Changes to a nanobody against a DUF317 domain-containing protein

The target, a DUF317 domain-containing protein from Catenulisporales (possibly a single domain of it): MNTPSNTKSDHQPYIELVRLALQLKDIHPGATVPSLGGLRAAAITVLPPDADFEDAWHPTFADASRVELRWNEEDGWTLAAFPQDLSNGPTIWRRGFGVLLTPEEVATWLDLLLTMPSASASRDDGPYRSHQQTDRAFEADLAVYSR

The starting nanobody: QVQLQESGGGLVQAGGSLRLSCAASGRLSSFPIMGWYRQAPGKEREFVATIILEVNTKYADSVKGRFTISRDNAKNTVYLQMNSLKPEDTAVYYCAAAIRVRRRYGFDEPELYQYWGQGTQVTVSS

Predicted complex (target, then binder):
């Protein structure tokens, strides 16, 4: 058995399953930006629905220049809404409750947040782990998505 | 197709406690909002409690402090713990679920919920 158990599981299968879960909620993911550097991360552009969609986004998101769903292995999931006025930074919502929520839990949260953000309190209860320390449970849990 | 099945109803003396359960046929993590309603004979169905995601709960004023809604996604079940029961709590209790949230409805409005259980009778004797 190799001691290179410092081999980290690939997070891309997990991110792809989250993308699929968004589509099942009729949320349209755009480009996914891969992580750079040592921290496993992803950012998914969230595209607005068609103009005739009955359940339109809340104005906070409908009026944003860009909406981006983000993940990293320390902080978990966040949503960023960028204002039309580029001199201001984005508004951030934190999902909370860990780094490896199921794809369905992430999509359910995002669907609620986009339509009724007042019901979805931002929860800043992280970070949950450090990418600089061995975490065998996390690697095993993440590896489940590689199949 | 989502089905909700309530259980745990029955007869209890005033001051007593009862816990209702609601089992869902789909994955509970698919339902951002779950709730409980009740209907006494001759009255309209009224809001009791709602849970939004894991911990955000809201209650009708008449039950606040006595009832607690919770969910256990691993068991695919939503609970209503009812303490300090009063004869006025006698009603059929309905579980409700929203899978798609509609901006025009509040979480205490029945139109928000797409799925309803058949109900379980709670009778509180004086």

The site centered on a helical stretch of the target, where Thr108, Trp109 and Leu112 met the binder's CDR loops. Around it lay the target's charged Lys25, Asp26, Glu54, Asp55, Arg95 and Glu104. Residues are numbered sequentially along each chain, not by an antibody scheme. All structures and shifts in binding described here were computed, not measured. Each variant was made from, and compared with, the best design so far, called the template.

1. R102N replaced a CDR3 arginine that formed a salt bridge with target Asp55. Predicted binding was essentially unchanged, and the template stayed. Asn102 only grazed target Met116, so the lost bridge probably contributed little.

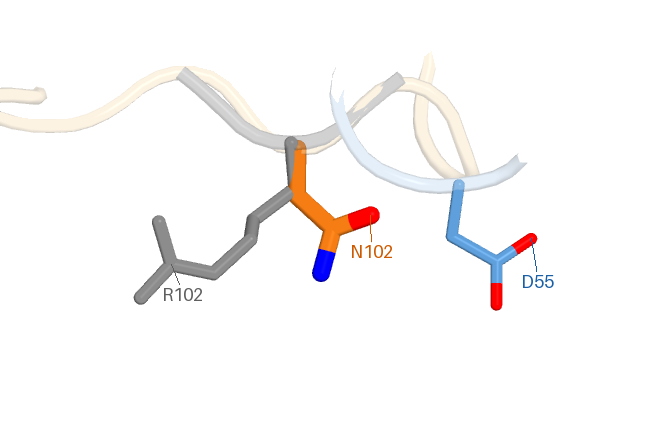
R102N beside target Asp55, with the old side chain gray, the new one orange and target residues blue. The close-ups each come from a single predicted structure, whose polar contacts are dashed; the text counts only contacts that most of the models share.

2. I99N changed a CDR3 isoleucine in faint contact with target Lys25 and Asp111. The calculation had no real preference, and the change was set aside. Asn99 made a backbone hydrogen bond to Lys25, while binder Ser30 traded its hydrogen bond to target Glu104 for packing, perhaps an even exchange.

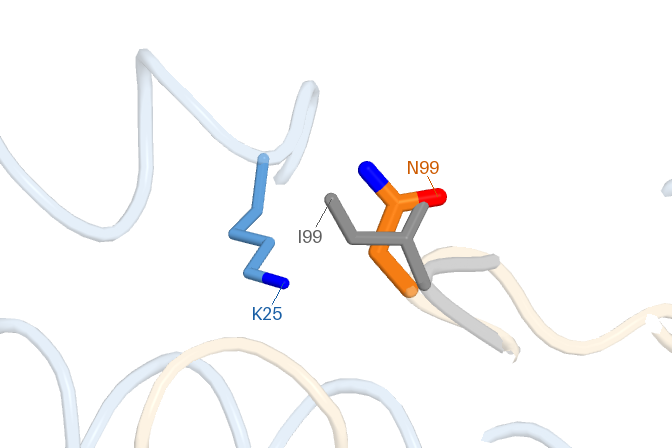
I99N beside target Lys25.

3. S29R altered a CDR1 serine with a hydrogen bond to target Glu104 and a backbone hydrogen bond to target Thr108. It was predicted to impair binding and was dropped. The complex could not be modelled reliably; possibly arginine was too long for this spot, despite the acidic neighbors.

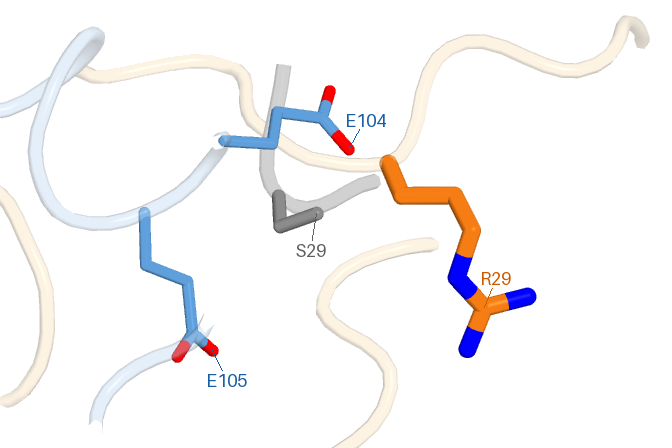
S29R with target Glu104 and Glu105.

4. S30H changed the next serine, which hydrogen-bonded to target Glu104 and made a backbone hydrogen bond to target Lys25. The calculation disfavored it, so serine stayed. His30 bonded to and lay against Glu104, but the Lys25 bond disappeared, as did binder Ser29's bond to Glu104. The ring may have crowded its neighbor.

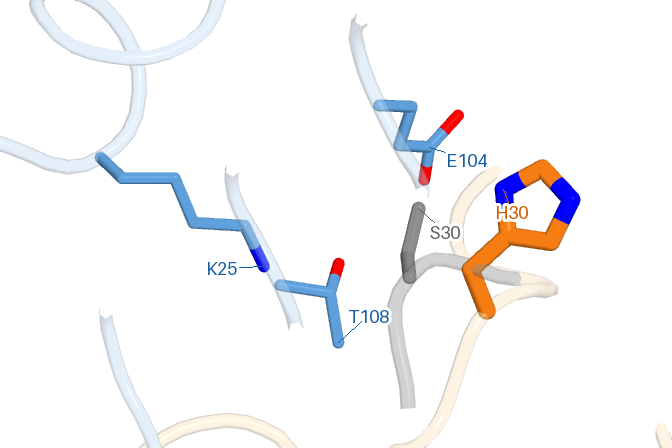
S30H with target Lys25, Glu104 and Thr108.

5. I99D put an acid where isoleucine brushed target Lys25 and Asp111. Predicted binding stayed level, and the template was retained. Asp99 scarcely reached Lys25 and formed no salt bridge, which may explain the indifference. Binder Ser30 lost its backbone bond to Lys25 at no evident cost.

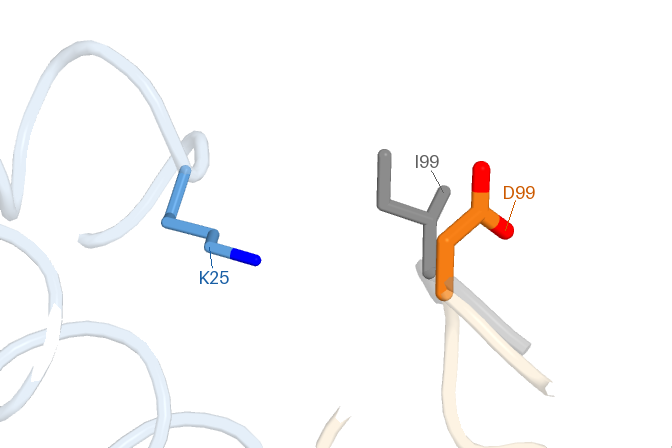
I99D beside target Lys25.

6. E54D shortened the binder's Glu54 in CDR2, which formed a salt bridge with target Arg95, rested on target Phe97 and sat near the like charge of target Glu105. A large predicted loss ruled it out. No dependable binding geometry emerged, but aspartate keeps the charge, suggesting that glutamate's reach mattered.

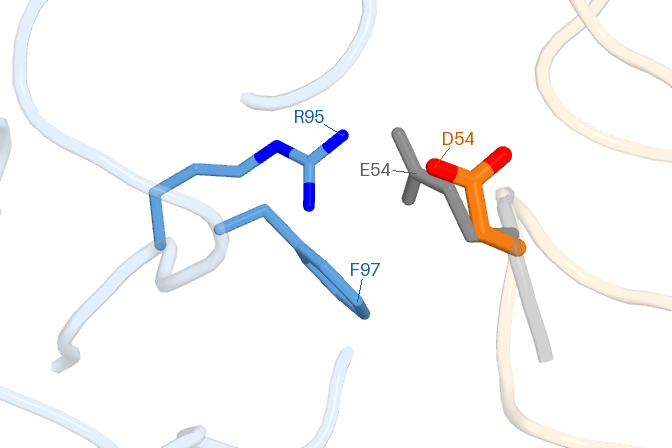
E54D with target Arg95 and Phe97.

7. R104Y replaced a CDR3 arginine paired with the target's Glu54. The variant was neither favored nor disfavored by the calculation and was not kept. Tyr104 hydrogen-bonded to the backbone of target His58 and packed against it and target Thr115. These contacts may have offset losing the salt bridge, binder Arg103's packing on His58, and binder Ser30's backbone bond to target Lys25.

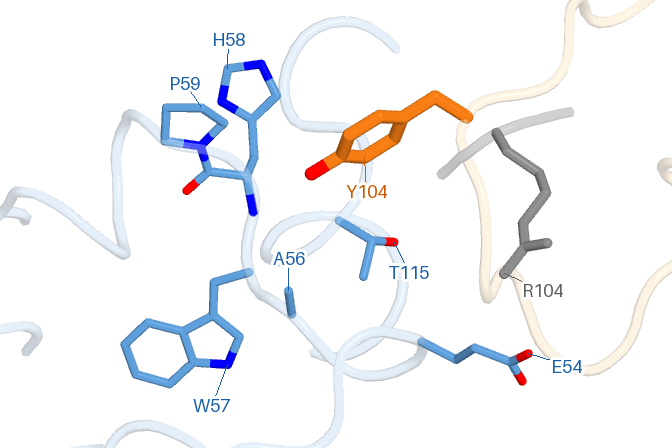
R104Y with target Glu54, His58, Pro59, Thr115 and neighbors.

8. P32W put tryptophan in place of a CDR1 proline that lay against target Thr108 and Leu112. It was predicted to impair binding severely and was discarded. The nanobody could not be placed with confidence. Plausibly the large ring had no room against the helix, or the loop needed proline's rigidity.

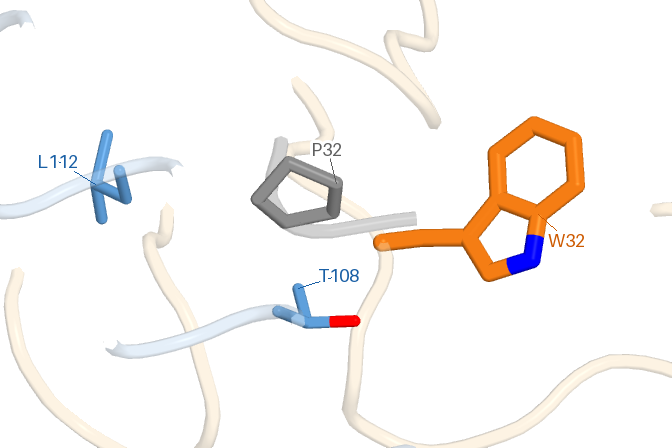
P32W with target Thr108 and Leu112.

9. S30G and I33F came together in CDR1, where Ser30 had bonded to target Lys25 and Glu104, and Ile33 had touched target Leu112. The pair was predicted to improve binding and became the template. Gly30 kept only the backbone bond to Lys25, while Phe33 covered both Leu112 and target Met116. Binder Ile99 gained a backbone bond to Lys25, and binder Arg103 left target His58. Broader hydrophobic packing was a plausible cause, though this variant alone could not separate the changes.

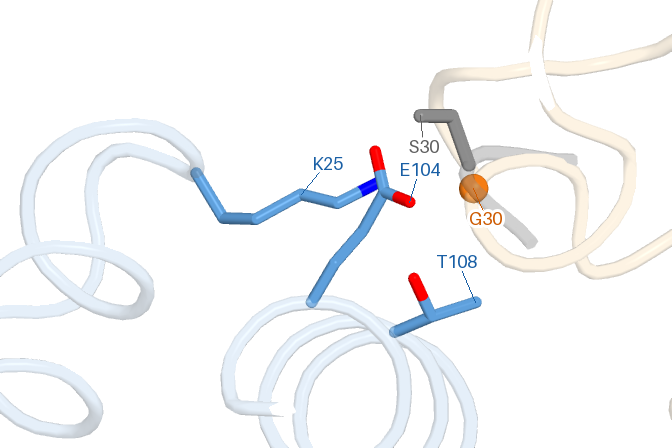
S30G with target Lys25, Glu104 and Thr108.

10. G30S restored serine where glycine made a backbone bond to target Lys25. Predicted binding hardly moved, and Gly30 stayed. Ser30 bonded to target Glu104, binder Phe33 reached target Ala119, and binder Arg103 regained target His58, while binder Ile99 lost its Lys25 bond. Since this variant differed from the start only by I33F, the preceding gain most likely came from phenylalanine.

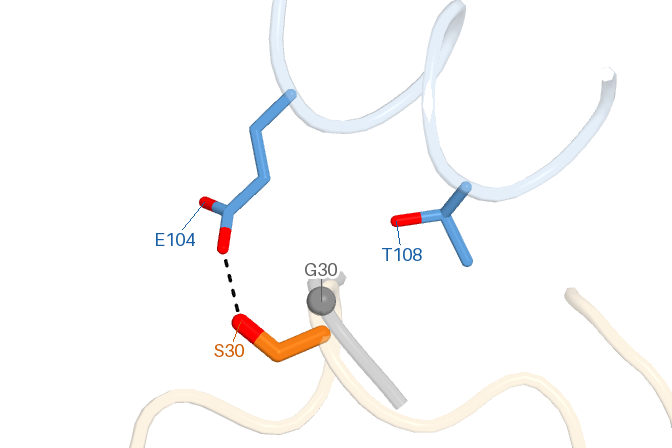
G30S with target Glu104 and Thr108.

11. E54L removed the charge from binder Glu54, which paired with target Arg95 and touched target Phe97, close to target Glu105. The calculation strongly disfavored it, and glutamate remained. There was no trustworthy model of the complex. Together with E54D, this suggested that the position needed both negative charge and length.

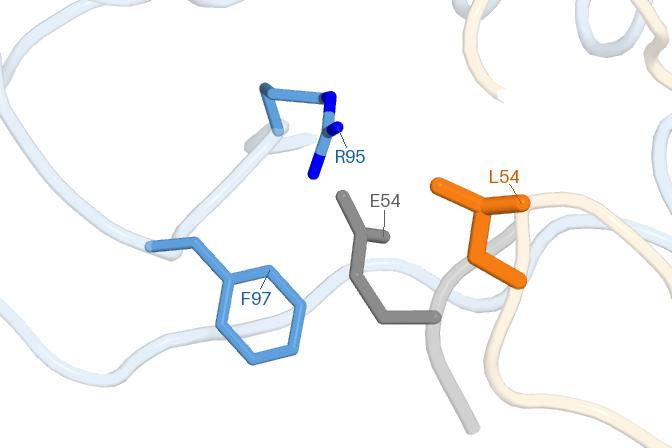
E54L with target Arg95 and Phe97.

12. N56F replaced a CDR2 asparagine that hydrogen-bonded to the backbone of target Ala119. The result was a large predicted loss, leaving the template in place. Phe56 leaned on target Ala121, and binder Arg102 picked up a salt bridge to target Asp55. Neither apparently made up for a hydrogen bond that a phenyl ring cannot supply.

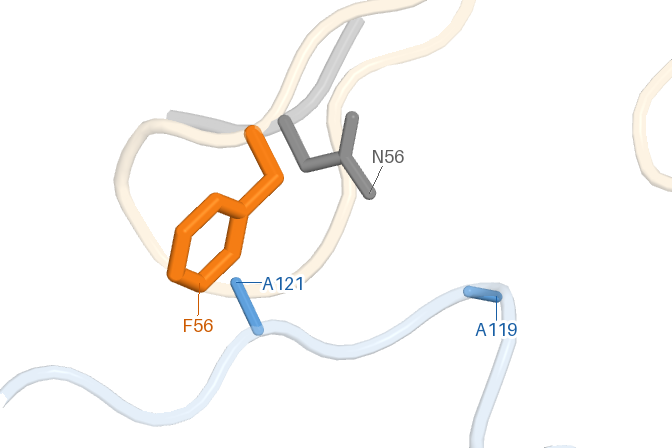
N56F with target Ala119 and Ala121.

13. F33W enlarged the ring lying on target Leu112 and Met116. It was predicted to impair binding greatly, so phenylalanine stayed. Trp33 kept both contacts and added target Ala119. Binder Arg102 and Arg104 gained contacts with target Asp55 and Glu54, respectively, while binder Ile99 lost its backbone bond to target Lys25. These contacts did not explain so large a loss, though the bigger ring may have strained the fit.

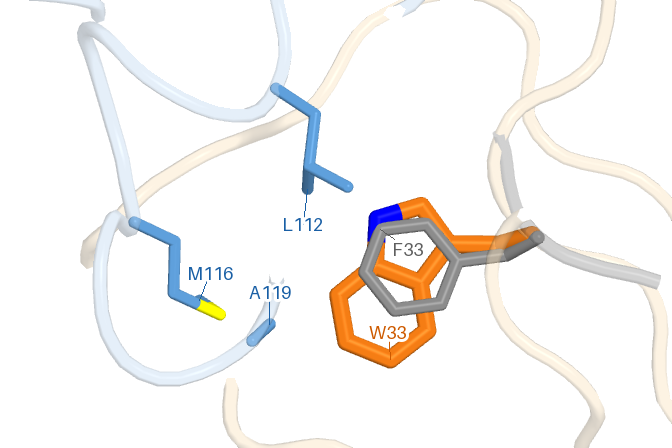
F33W with target Leu112, Met116 and Ala119.

14. G30T added a small branched side chain where glycine made its backbone bond to target Lys25. Neither a gain nor a loss was predicted, and glycine was kept. Thr30 rested against target Glu104 instead, and binder Arg103 gained packing with target His58 and Thr115. Position 30 seemed to accept small residues, unlike the bulkier histidine.

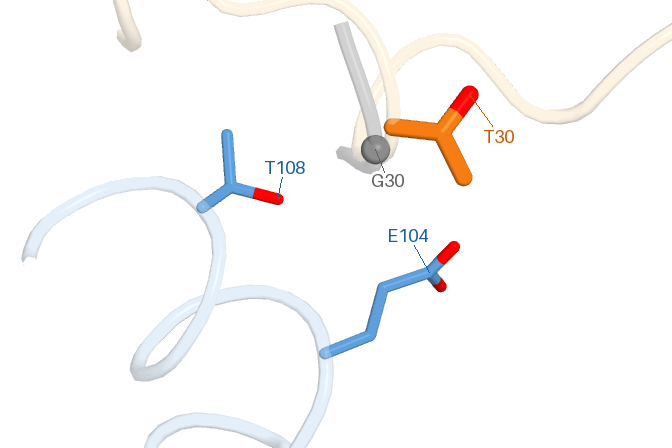
G30T with target Glu104 and Thr108.

15. V101S put a hydroxyl group where a CDR3 valine contacted target Leu112, Thr115 and Met116. The calculation favored the variant, which became the template. Ser101 hydrogen-bonded to Thr115, made a backbone hydrogen bond to target Asp111, and packed against Asp111 and Leu112. Binder Arg100 also gained a salt bridge with Asp111. The smaller side chain probably let the loop settle against this partly polar face of the helix.

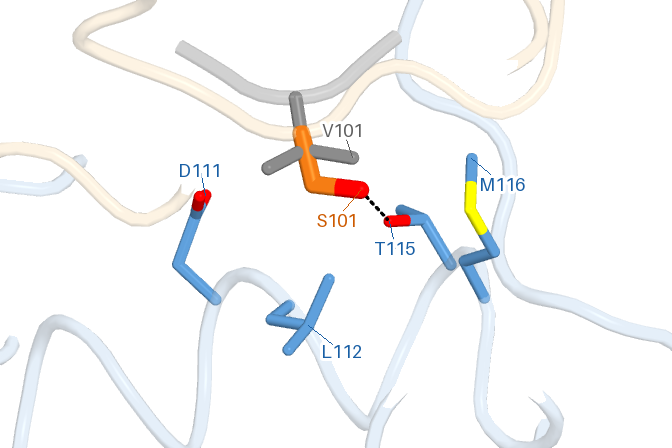
V101S with target Asp111, Leu112, Thr115 and Met116.

16. I99D was made on the template carrying Gly30, Phe33 and Ser101, where Ile99 had a backbone hydrogen bond to target Lys25. It brought a predicted gain and was carried forward. Asp99 made the same bond and nothing more, so the contacts did not explain the result. Longer-range attraction to Lys25 or to the binder's CDR3 arginines was conceivable, but the neutral outcome of variant 5 implied that any benefit depended on the intervening changes.

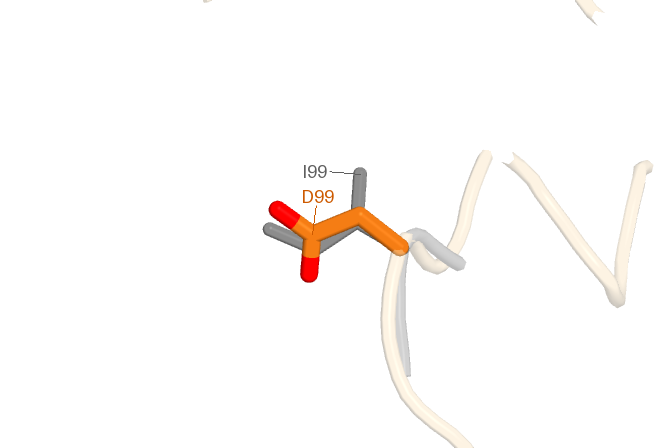
I99D, with no target residue close enough to be drawn.

The best design combined S30G, I33F, I99D and V101S. It was predicted to bind far better than the start, and its interface was modelled with confidence.

Its sequence: QVQLQESGGGLVQAGGSLRLSCAASGRLSGFPFMGWYRQAPGKEREFVATIILEVNTKYADSVKGRFTISRDNAKNTVYLQMNSLKPEDTAVYYCAAADRSRRRYGFDEPELYQYWGQGTQVTVSS

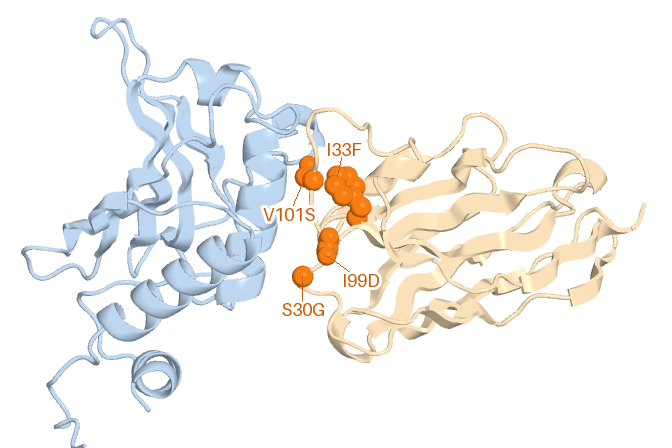
The final complex, with the target pale blue, the binder pale orange and the side chains that differ from the start as orange spheres.

For this target, the predictions favor a closely fitted hydrophobic center surrounded by polar contacts. At the center, they favor binder Phe33 over target Leu112 and Met116, with Pro32 against target Thr108. Binder Ile52 and Leu53 packed alongside, though neither was varied. Around these, they favor glutamate at binder position 54 to reach target Arg95, asparagine at 56 for the backbone of target Ala119, and serines at 29 and 101 for target Glu104 and Thr115. They also favor a small residue at 30 and, once the other changes are present, aspartate at 99.

The salt bridges of binder Arg102 and Arg104 could each be given up with little predicted effect. The changes to avoid, by these predictions, are shortening binder Glu54 or making it hydrophobic, placing bulky side chains at binder positions 29, 30, 32 or 56, and enlarging Phe33 to tryptophan, even though it touches more of the target.